Side-chain swaps in a minibinder against a Bradyrhizobium DUF2380 domain-containing protein

The target was a DUF2380 domain-containing protein from Bradyrhizobium, or possibly one domain of it.

Target sequence: MRHSSILHAVTTAGLLLGTSLIADASAETASHALAVSVDDFKYRDTSNEPTDQTAVHEKRLRAFMTALRDDVTADHRFKLVPSSCASNCPTDGPMLRDRLRAASLAGAQILIIGGFHKMSTLVQFAQTVAIDAKSQRIVFRKYFQFRGDNDEAWQRAERFVSEDVRDRLLESRSQQ

Starting binder sequence: MSFFDGFGMEFLDDEDDPNATFEPVSPNVRVMRLYDPITGRRYLFIYTLLPDGTLEVERIDLN

In silico complex, binder last:
Amino acid sequence: MRHSSILHAVTTAGLLLGTSLIADASAETASHALAVSVDDFKYRDTSNEPTDQTAVHEKRLRAFMTALRDDVTADHRFKLVPSSCASNCPTDGPMLRDRLRAASLAGAQILIIGGFHKMSTLVQFAQTVAIDAKSQRIVFRKYFQFRGDNDEAWQRAERFVSEDVRDRLLESRSQQ
Amino acid sequence: MSFFDGFGMEFLDDEDDPNATFEPVSPNVRVMRLYDPITGRRYLFIYTLLPDGTLEVERIDLN
């Protein structure tokens, strides 16, 4: 007479917490990103220079806008909502209010607008405005200025705007 | 410390540029005198901070 030796079923079956937790974290991060739409900035030239600089300025503005949108897309704390405005986006008045409603319906929490004003042969005055698309309240406005009507000066301006906008939007969010 | 600290404007340029001089006129008004050595043009810029926080910029051609 001897006892039956039934020892141990391995109980490790409960440790397979699969990739679902990783997938859930990734999905949660994406769904909590701040949704931002960026309209093309306006450009105005009152420098009175005799040479027609329209094509050069349009090219630099396009490069600026592409770089700014790429910076927002590359930052996981943000999600870029494509602009629904085809051209000549409004920056004031009733048309801006309508644009903000359209941005909100498209899923943007924030609309970024702005503009450049070449006021001399050298100086460009500018502003960036961030607006809550649902409440239509200005979150922040930043005035800035840079010297140089060349690619390097415009690249400095882009780096400044990209960093300032992203930092200020996150700062505003954390204060809520 | 920037010339425009507390004024609501950011200058992206080197503050030591010998072609630019700055002076405060009042708590809400600043002035920049600018020389463009390439064109020889001289400018006076007047920056006015309004009570609502908006900034106005006026250019005066000196030559």

All structures and binding outcomes described here were predicted by computer, and none was measured.

The first candidate carried M32->H + D36->H + T39->N. Binder M32 had grazed target V123 and Q145, while D36 hydrogen-bonded to target T121 and T39 rested against it. The calculation strongly disfavored the candidate, leaving the starting sequence as the best design so far. No reliable binding arrangement emerged. Disruption around target T121 was a plausible cause, though the swaps could not be separated.

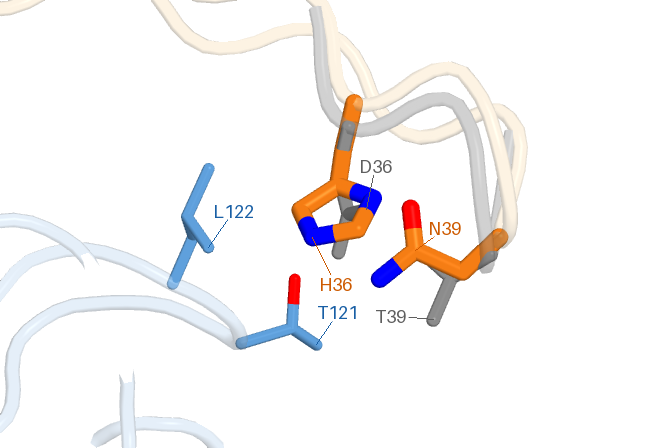
D36->H and T39->N overlaid on the earlier design's pose, with old side chains gray, new ones orange, and target T121 and L122 blue. Only one of the repeated predictions is pictured each time, with dashes for its possible hydrogen bonds; some don't hold up in repeat predictions, and the text doesn't count them.

M9->F changed a residue in the binder's first strand that lay against target F125, Y143, F144 and Q145. This candidate was predicted to bind more weakly and was dropped. Phenylalanine reached the same residues, but binder Y47 stopped packing against target Q145. The rigid ring may have fitted less easily than flexible methionine.

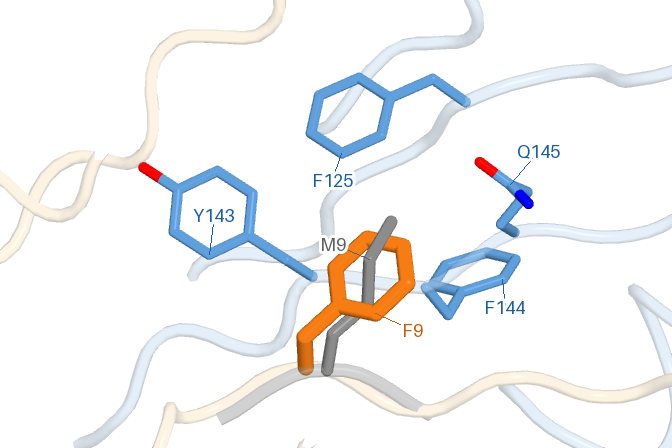
M9->F beside target F125, Y143, F144 and Q145.

D13->T replaced a binder loop aspartate that touched target F146 and R147, hydrogen-bonded to the R147 backbone, and formed salt bridges with target R147 and R156. The calculation disfavored it. Threonine kept only the packing, and binder Y43 also lost its hydrogen bonds to target T121. A negative charge probably suited this arginine-rich patch better than a neutral hydroxyl.

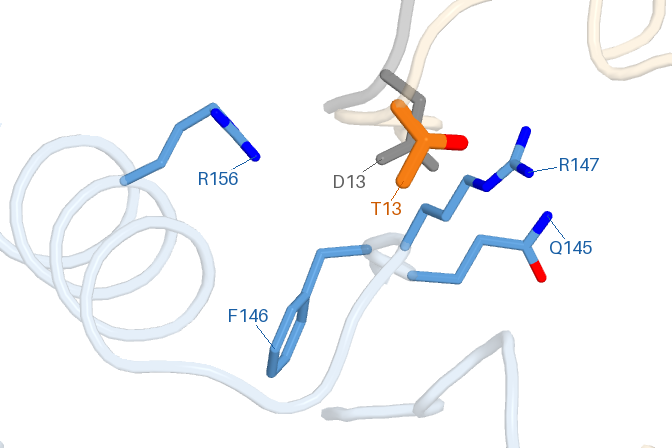
D13->T with target Q145, F146, R147 and R156.

M9->L returned to the methionine that contacted target F125, Y143, F144 and Q145. The candidate was predicted to bind more tightly and became the best design so far. Leucine gave up target Q145 but kept the aromatic contacts, and binder G8 gained a backbone hydrogen bond with target Y143. Being more compact than methionine or phenylalanine, leucine may have let the binder and target strands pair further.

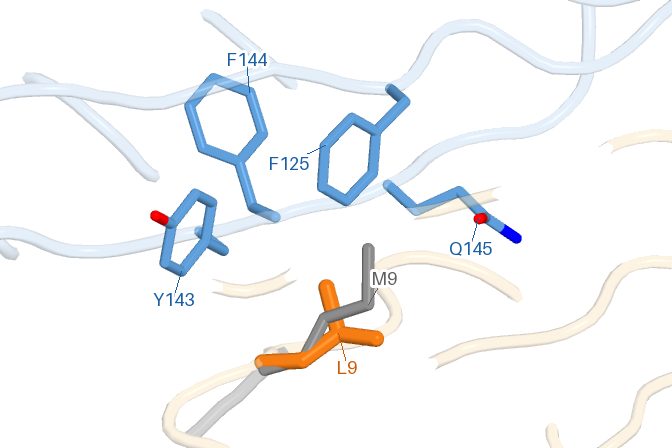
M9->L among target F125, Y143, F144 and Q145.

Next, L12->M + R59->N was made on the L9 design. Binder L12, in a loop, had nestled against target F144, F146, A157 and F160 and shared a backbone hydrogen bond with target Q145. Binder R59, in the fifth strand, had bonded to the backbone of target T46 and M119. Predicted binding was much weaker. M12 shifted from target F144 and A157 toward Q145 and R156, and N59 no longer reached target T46. Either a poorer hydrophobic fit or the shorter polar side chain could have been responsible.

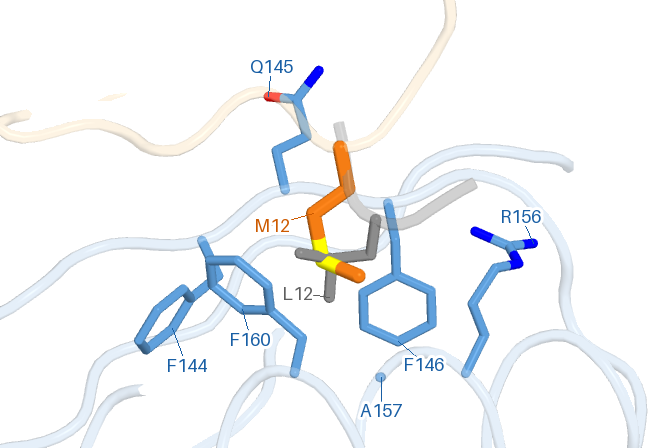
L12->M with target F144, Q145, F146, R156, A157 and F160.

D36->F altered a third-strand residue that hydrogen-bonded to target T121 and touched target L122. It was heavily disfavored by the calculation, and the binder could not be placed with confidence. A bulky ring unable to make that hydrogen bond probably did not suit this target loop.

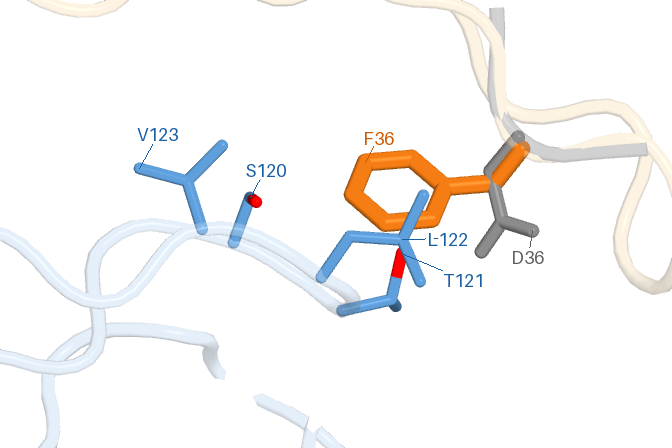
D36->F overlaid on the earlier design's pose, near target S120, T121, L122 and V123.

In A20->V + L55->I, the second-strand alanine had only brushed target R147, while the fifth-strand leucine lay against target F125 and Y143. Predicted binding was essentially unchanged, and the pair was not adopted. V20 packed against target R147 and I55 preserved the leucine's contacts, but the bond between binder G8 and target Y143 disappeared. Small gains and losses may have cancelled.

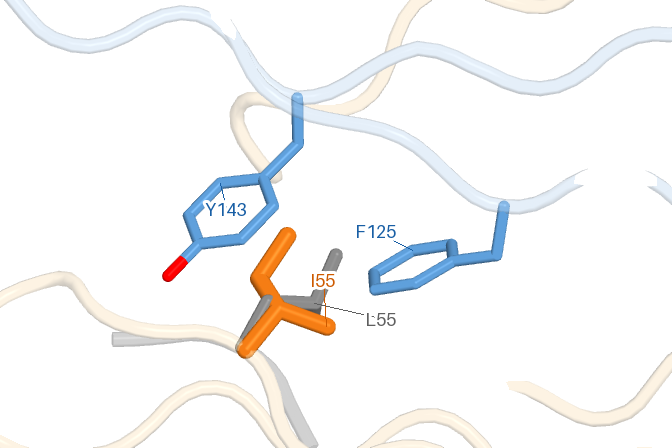
L55->I against target F125 and Y143.

Another candidate combined E10->T + L55->V + R59->N. Binder E10, in the first strand, had made a salt bridge with target K142 and backbone bonds with target Y143 and Q145. L55 had contacted target F125 and Y143, and R59 target T46, M119 and S120. The calculation disfavored the combination. T10 kept the backbone pairing but traded the salt bridge for a hydrogen bond, V55 kept its partners, and N59 again lost target T46. Reduced polar contact was a possible cause, with no single swap isolated.

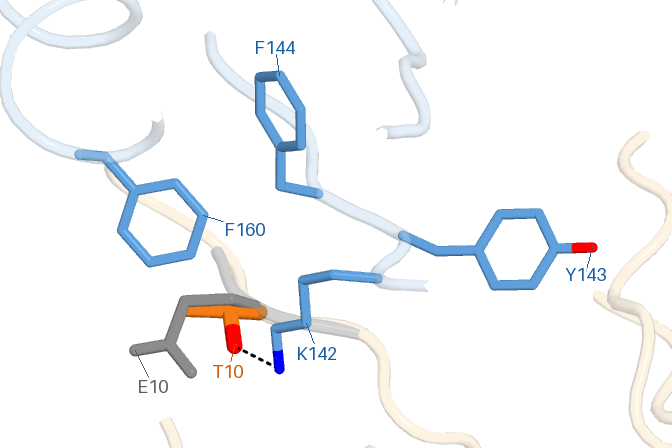
E10->T near target K142, Y143, F144 and F160.

L12->F + D17->I + D36->N changed the leucine beside target F144, F146 and F160, a loop aspartate salt-bridged to target R147, and the aspartate bonded to target T121. This candidate was predicted to bind far more weakly. It gave no dependable model of the complex, so crowding at binder position 12 and the loss of negative charge remained only possible explanations.

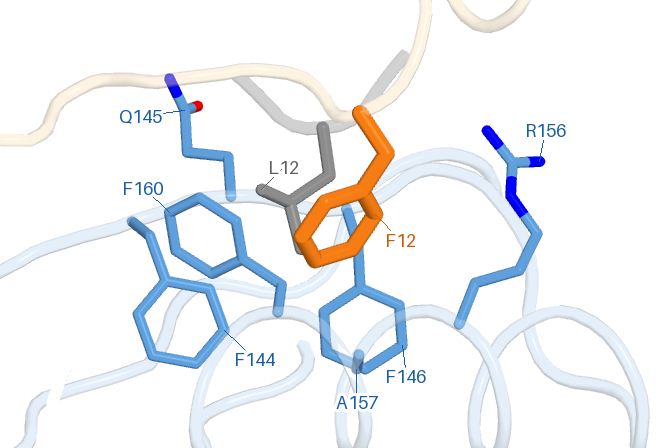
L12->F with target F144, Q145, F146, R156, A157 and F160.

In L9->F + D36->V, the leucine had touched target F125, Y143 and F144, and the aspartate target T121 and L122. The calculation strongly disfavored the pair. F9 added contact with target Q145, but binder G8 lost its backbone bond to target Y143, and V36 scarcely reached target T121. Both swaps may have contributed, given the earlier results at these positions.

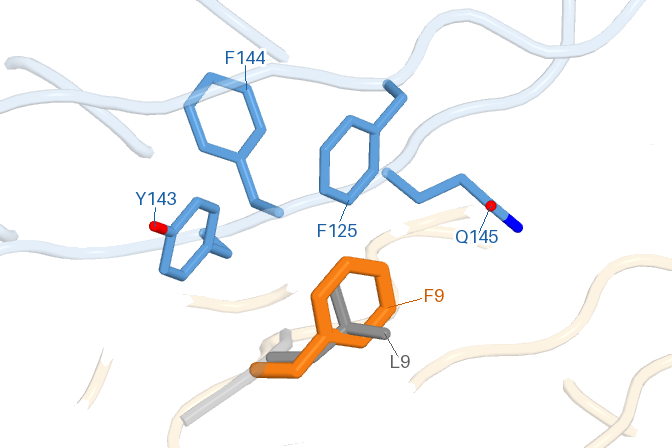
L9->F beside target F125, Y143, F144 and Q145.

L12->I substituted an isomer for the leucine seated against target F144, F146, A157 and F160. Weaker binding was predicted. Isoleucine retained those partners and added target R156, but binder L34, F45 and Y47 lost their packing against target R147, V123 and Q145, respectively. Branching nearer the backbone may have shifted how the binder's sheet sat, suggesting that shape mattered here as well as hydrophobicity.

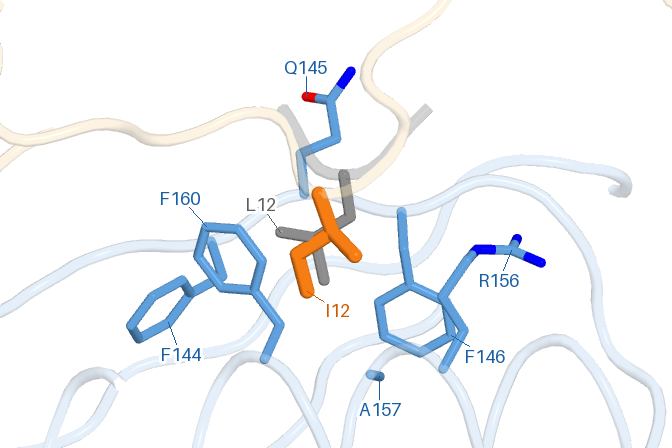
L12->I among target F144, Q145, F146, R156, A157 and F160.

Y43->Q + R59->I replaced a fourth-strand tyrosine that touched target S120 and hydrogen-bonded to target T121, along with the arginine bonded to the backbone of target T46 and M119. The candidate was disfavored by the calculation. Q43 bonded to target S120 instead, and I59 merely rested against target M119. Losing the original hydrogen bonds to these loops probably cost more than the new one returned.

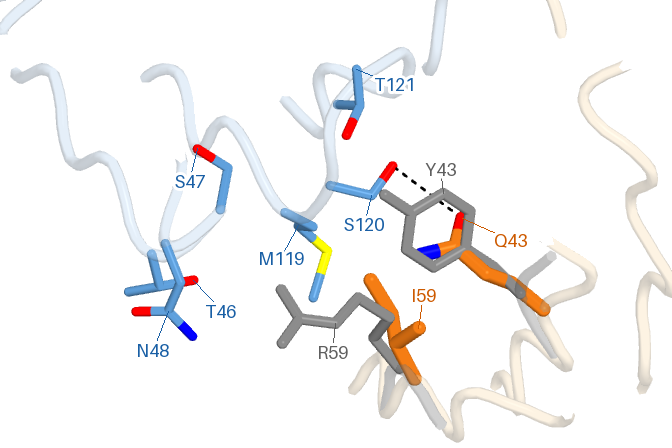
R59->I and Y43->Q near target T46, S47, N48, M119, S120 and T121.

V57->F enlarged a fifth-strand residue lying against target M119 and F125. The candidate was predicted to bind much more weakly. Phenylalanine kept both partners and also reached target H117, so the contacts did not explain the result. The ring may have been too large to fit without strain.

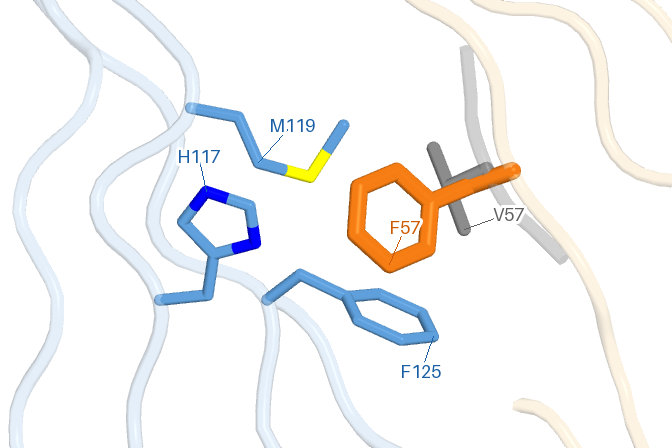
V57->F with target H117, M119 and F125.

R59->Q changed only the arginine that bonded to the backbone of target T46 and M119 and leaned on target M119 and S120. The calculation disfavored it. Glutamine made neither bond and only skimmed target M119. Arginine's length and its hydrogen-bond donors likely suited these backbone groups, consistent with asparagine and isoleucine also failing to reach target T46.

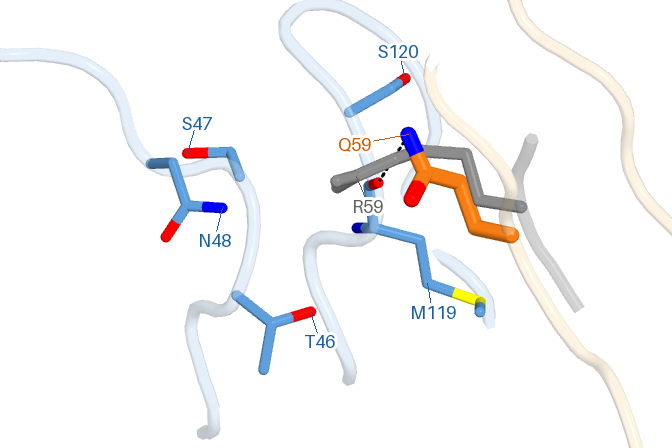
R59->Q near target T46, S47, N48, M119 and S120.

In D14->Q + Y47->S + G53->Y, loop residue D14 had lightly touched target R147, fourth-strand Y47 had packed against and hydrogen-bonded to target Q145, and fifth-strand G53 had grazed target Y143. Predicted binding fell sharply. Neither Q14 nor S47 held a lasting contact, although the Y53 backbone bonded to target R141. Removing the tyrosine at binder position 47 was a plausible cause, but replacing glycine could also have strained the fold.

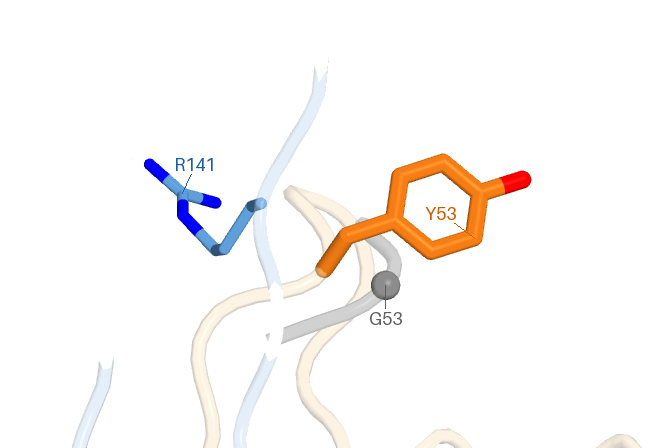
G53->Y beside target R141.

E10->I + M32->T + T39->Y altered the glutamate paired with target K142, the third-strand methionine near target V123 and Q145, and the loop threonine against target T121. The calculation disfavored this set by a wide margin. I10 kept its backbone bonds without the salt bridge, T32 had no stable contact, and Y39 extended to target E49 and P50. Binder D13 also lost its salt bridge with target R147. The added packing apparently did not offset the lost charge pairing.

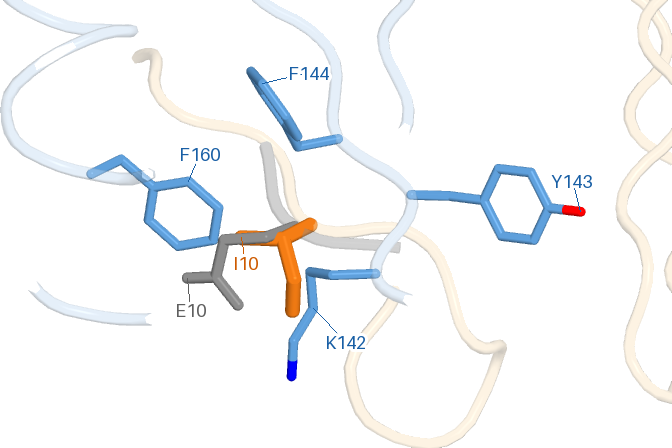
E10->I with target K142, Y143, F144 and F160.

F7->W + A20->V + L55->I joined an earlier pair to a swap in a binder loop. F7 had marginally contacted target Y143, as had A20 target R147, while L55 lay against target F125 and Y143. The candidate was favored by the calculation and became the best design so far. V20 and I55 behaved as before, binder F45 and Y47 gained packing against target M119 and F125, respectively, and binder E10 lost its salt bridge. Because the pair alone had been neutral, W7 appeared to make the difference in this setting. It held no persistent target contact, so its effect may have been indirect.

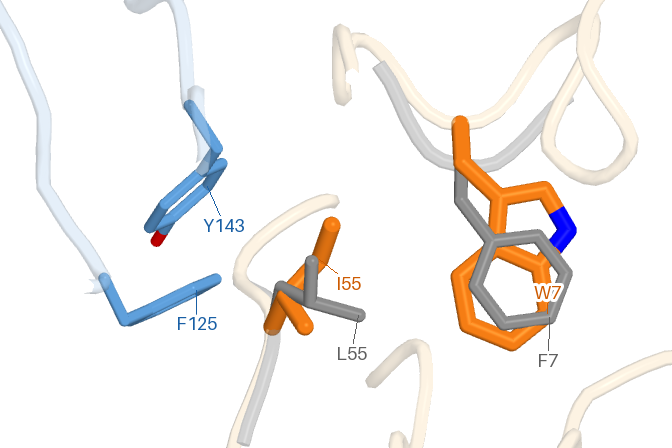
L55->I and F7->W with target F125 and Y143.

On that design, I38->E changed a binder loop residue that made no regular contact with the target. Predicted binding stayed about the same, and isoleucine was retained. Glutamate did not engage the target either, which probably explained the tolerance. The salt bridge between binder E10 and target K142 returned without evident benefit.

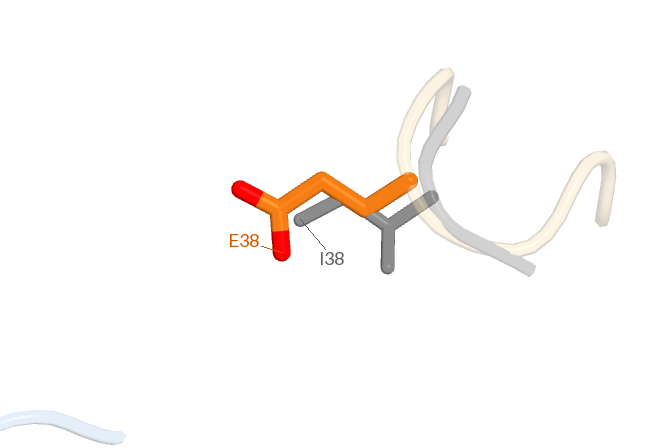
I38->E, with no target residue near enough to be drawn.

F3->I + F11->L replaced a loop phenylalanine with no sustained target contact and a first-strand phenylalanine resting on target Q145. Tighter binding was predicted, and both swaps were kept. I3 remained off the interface, and L11 still touched target Q145. Binder E10 regained its salt bridge to target K142, L12 added packing against target Q145, and the D14 backbone bonded to target R147. A smaller residue at binder position 11 may have let the strand settle closer, although neither swap was tested alone.

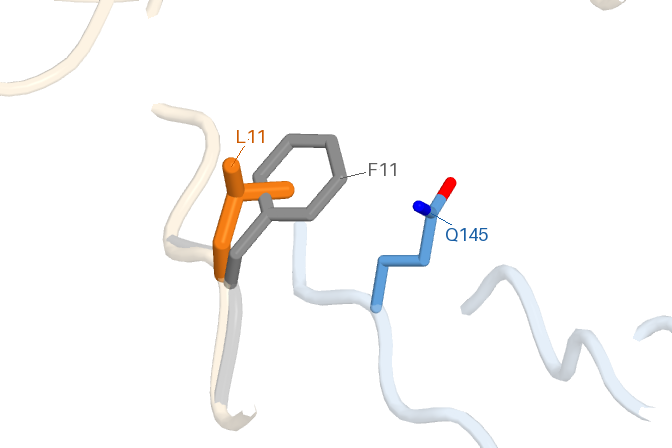
F11->L against target Q145.

That candidate was the best overall. It carried F3->I + F7->W + M9->L + F11->L + A20->V + L55->I, had a confidently modelled interface, and was predicted to bind far more tightly than the starting design.

Final binder sequence: MSIFDGWGLELLDDEDDPNVTFEPVSPNVRVMRLYDPITGRRYLFIYTLLPDGTIEVERIDLN

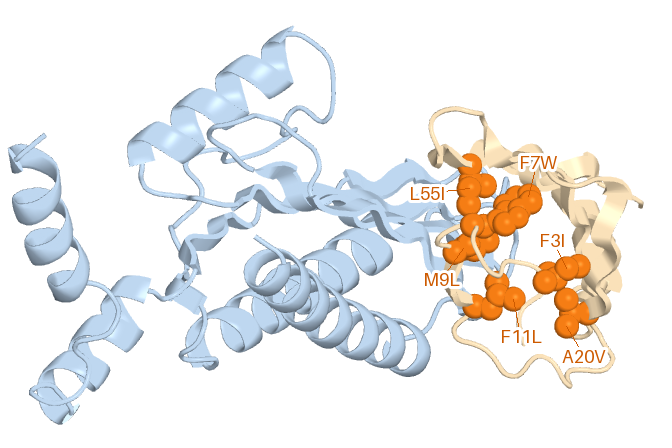
The whole final complex, with the target pale blue, the binder pale orange, and side chains that differ from the start as orange spheres.

Overall, the predictions favored a binder whose residues 8 to 12 paired backbone to backbone with target Y143 and Q145 and presented moderately sized aliphatic side chains to the surrounding aromatic surface. Leucine was preferred over methionine and phenylalanine at binder position 9, and over isoleucine at 12. Valine suited position 57, and either leucine or isoleucine appeared acceptable at 55. Binder W7, I3 and L11 were favored only as parts of combinations.

Around this core, the predictions favored aspartate at binder position 13 facing target R147 and R156, aspartate at 36 bonding to target T121, and arginine at 59 reaching the backbone of target T46 and M119. Keeping binder E10, D17, Y43 and Y47 was supported less directly, since each was changed only alongside other residues. The changes to avoid were phenylalanine at binder positions 9, 36 and 57, and shorter or neutral replacements that gave up the polar anchors at 13 and 59.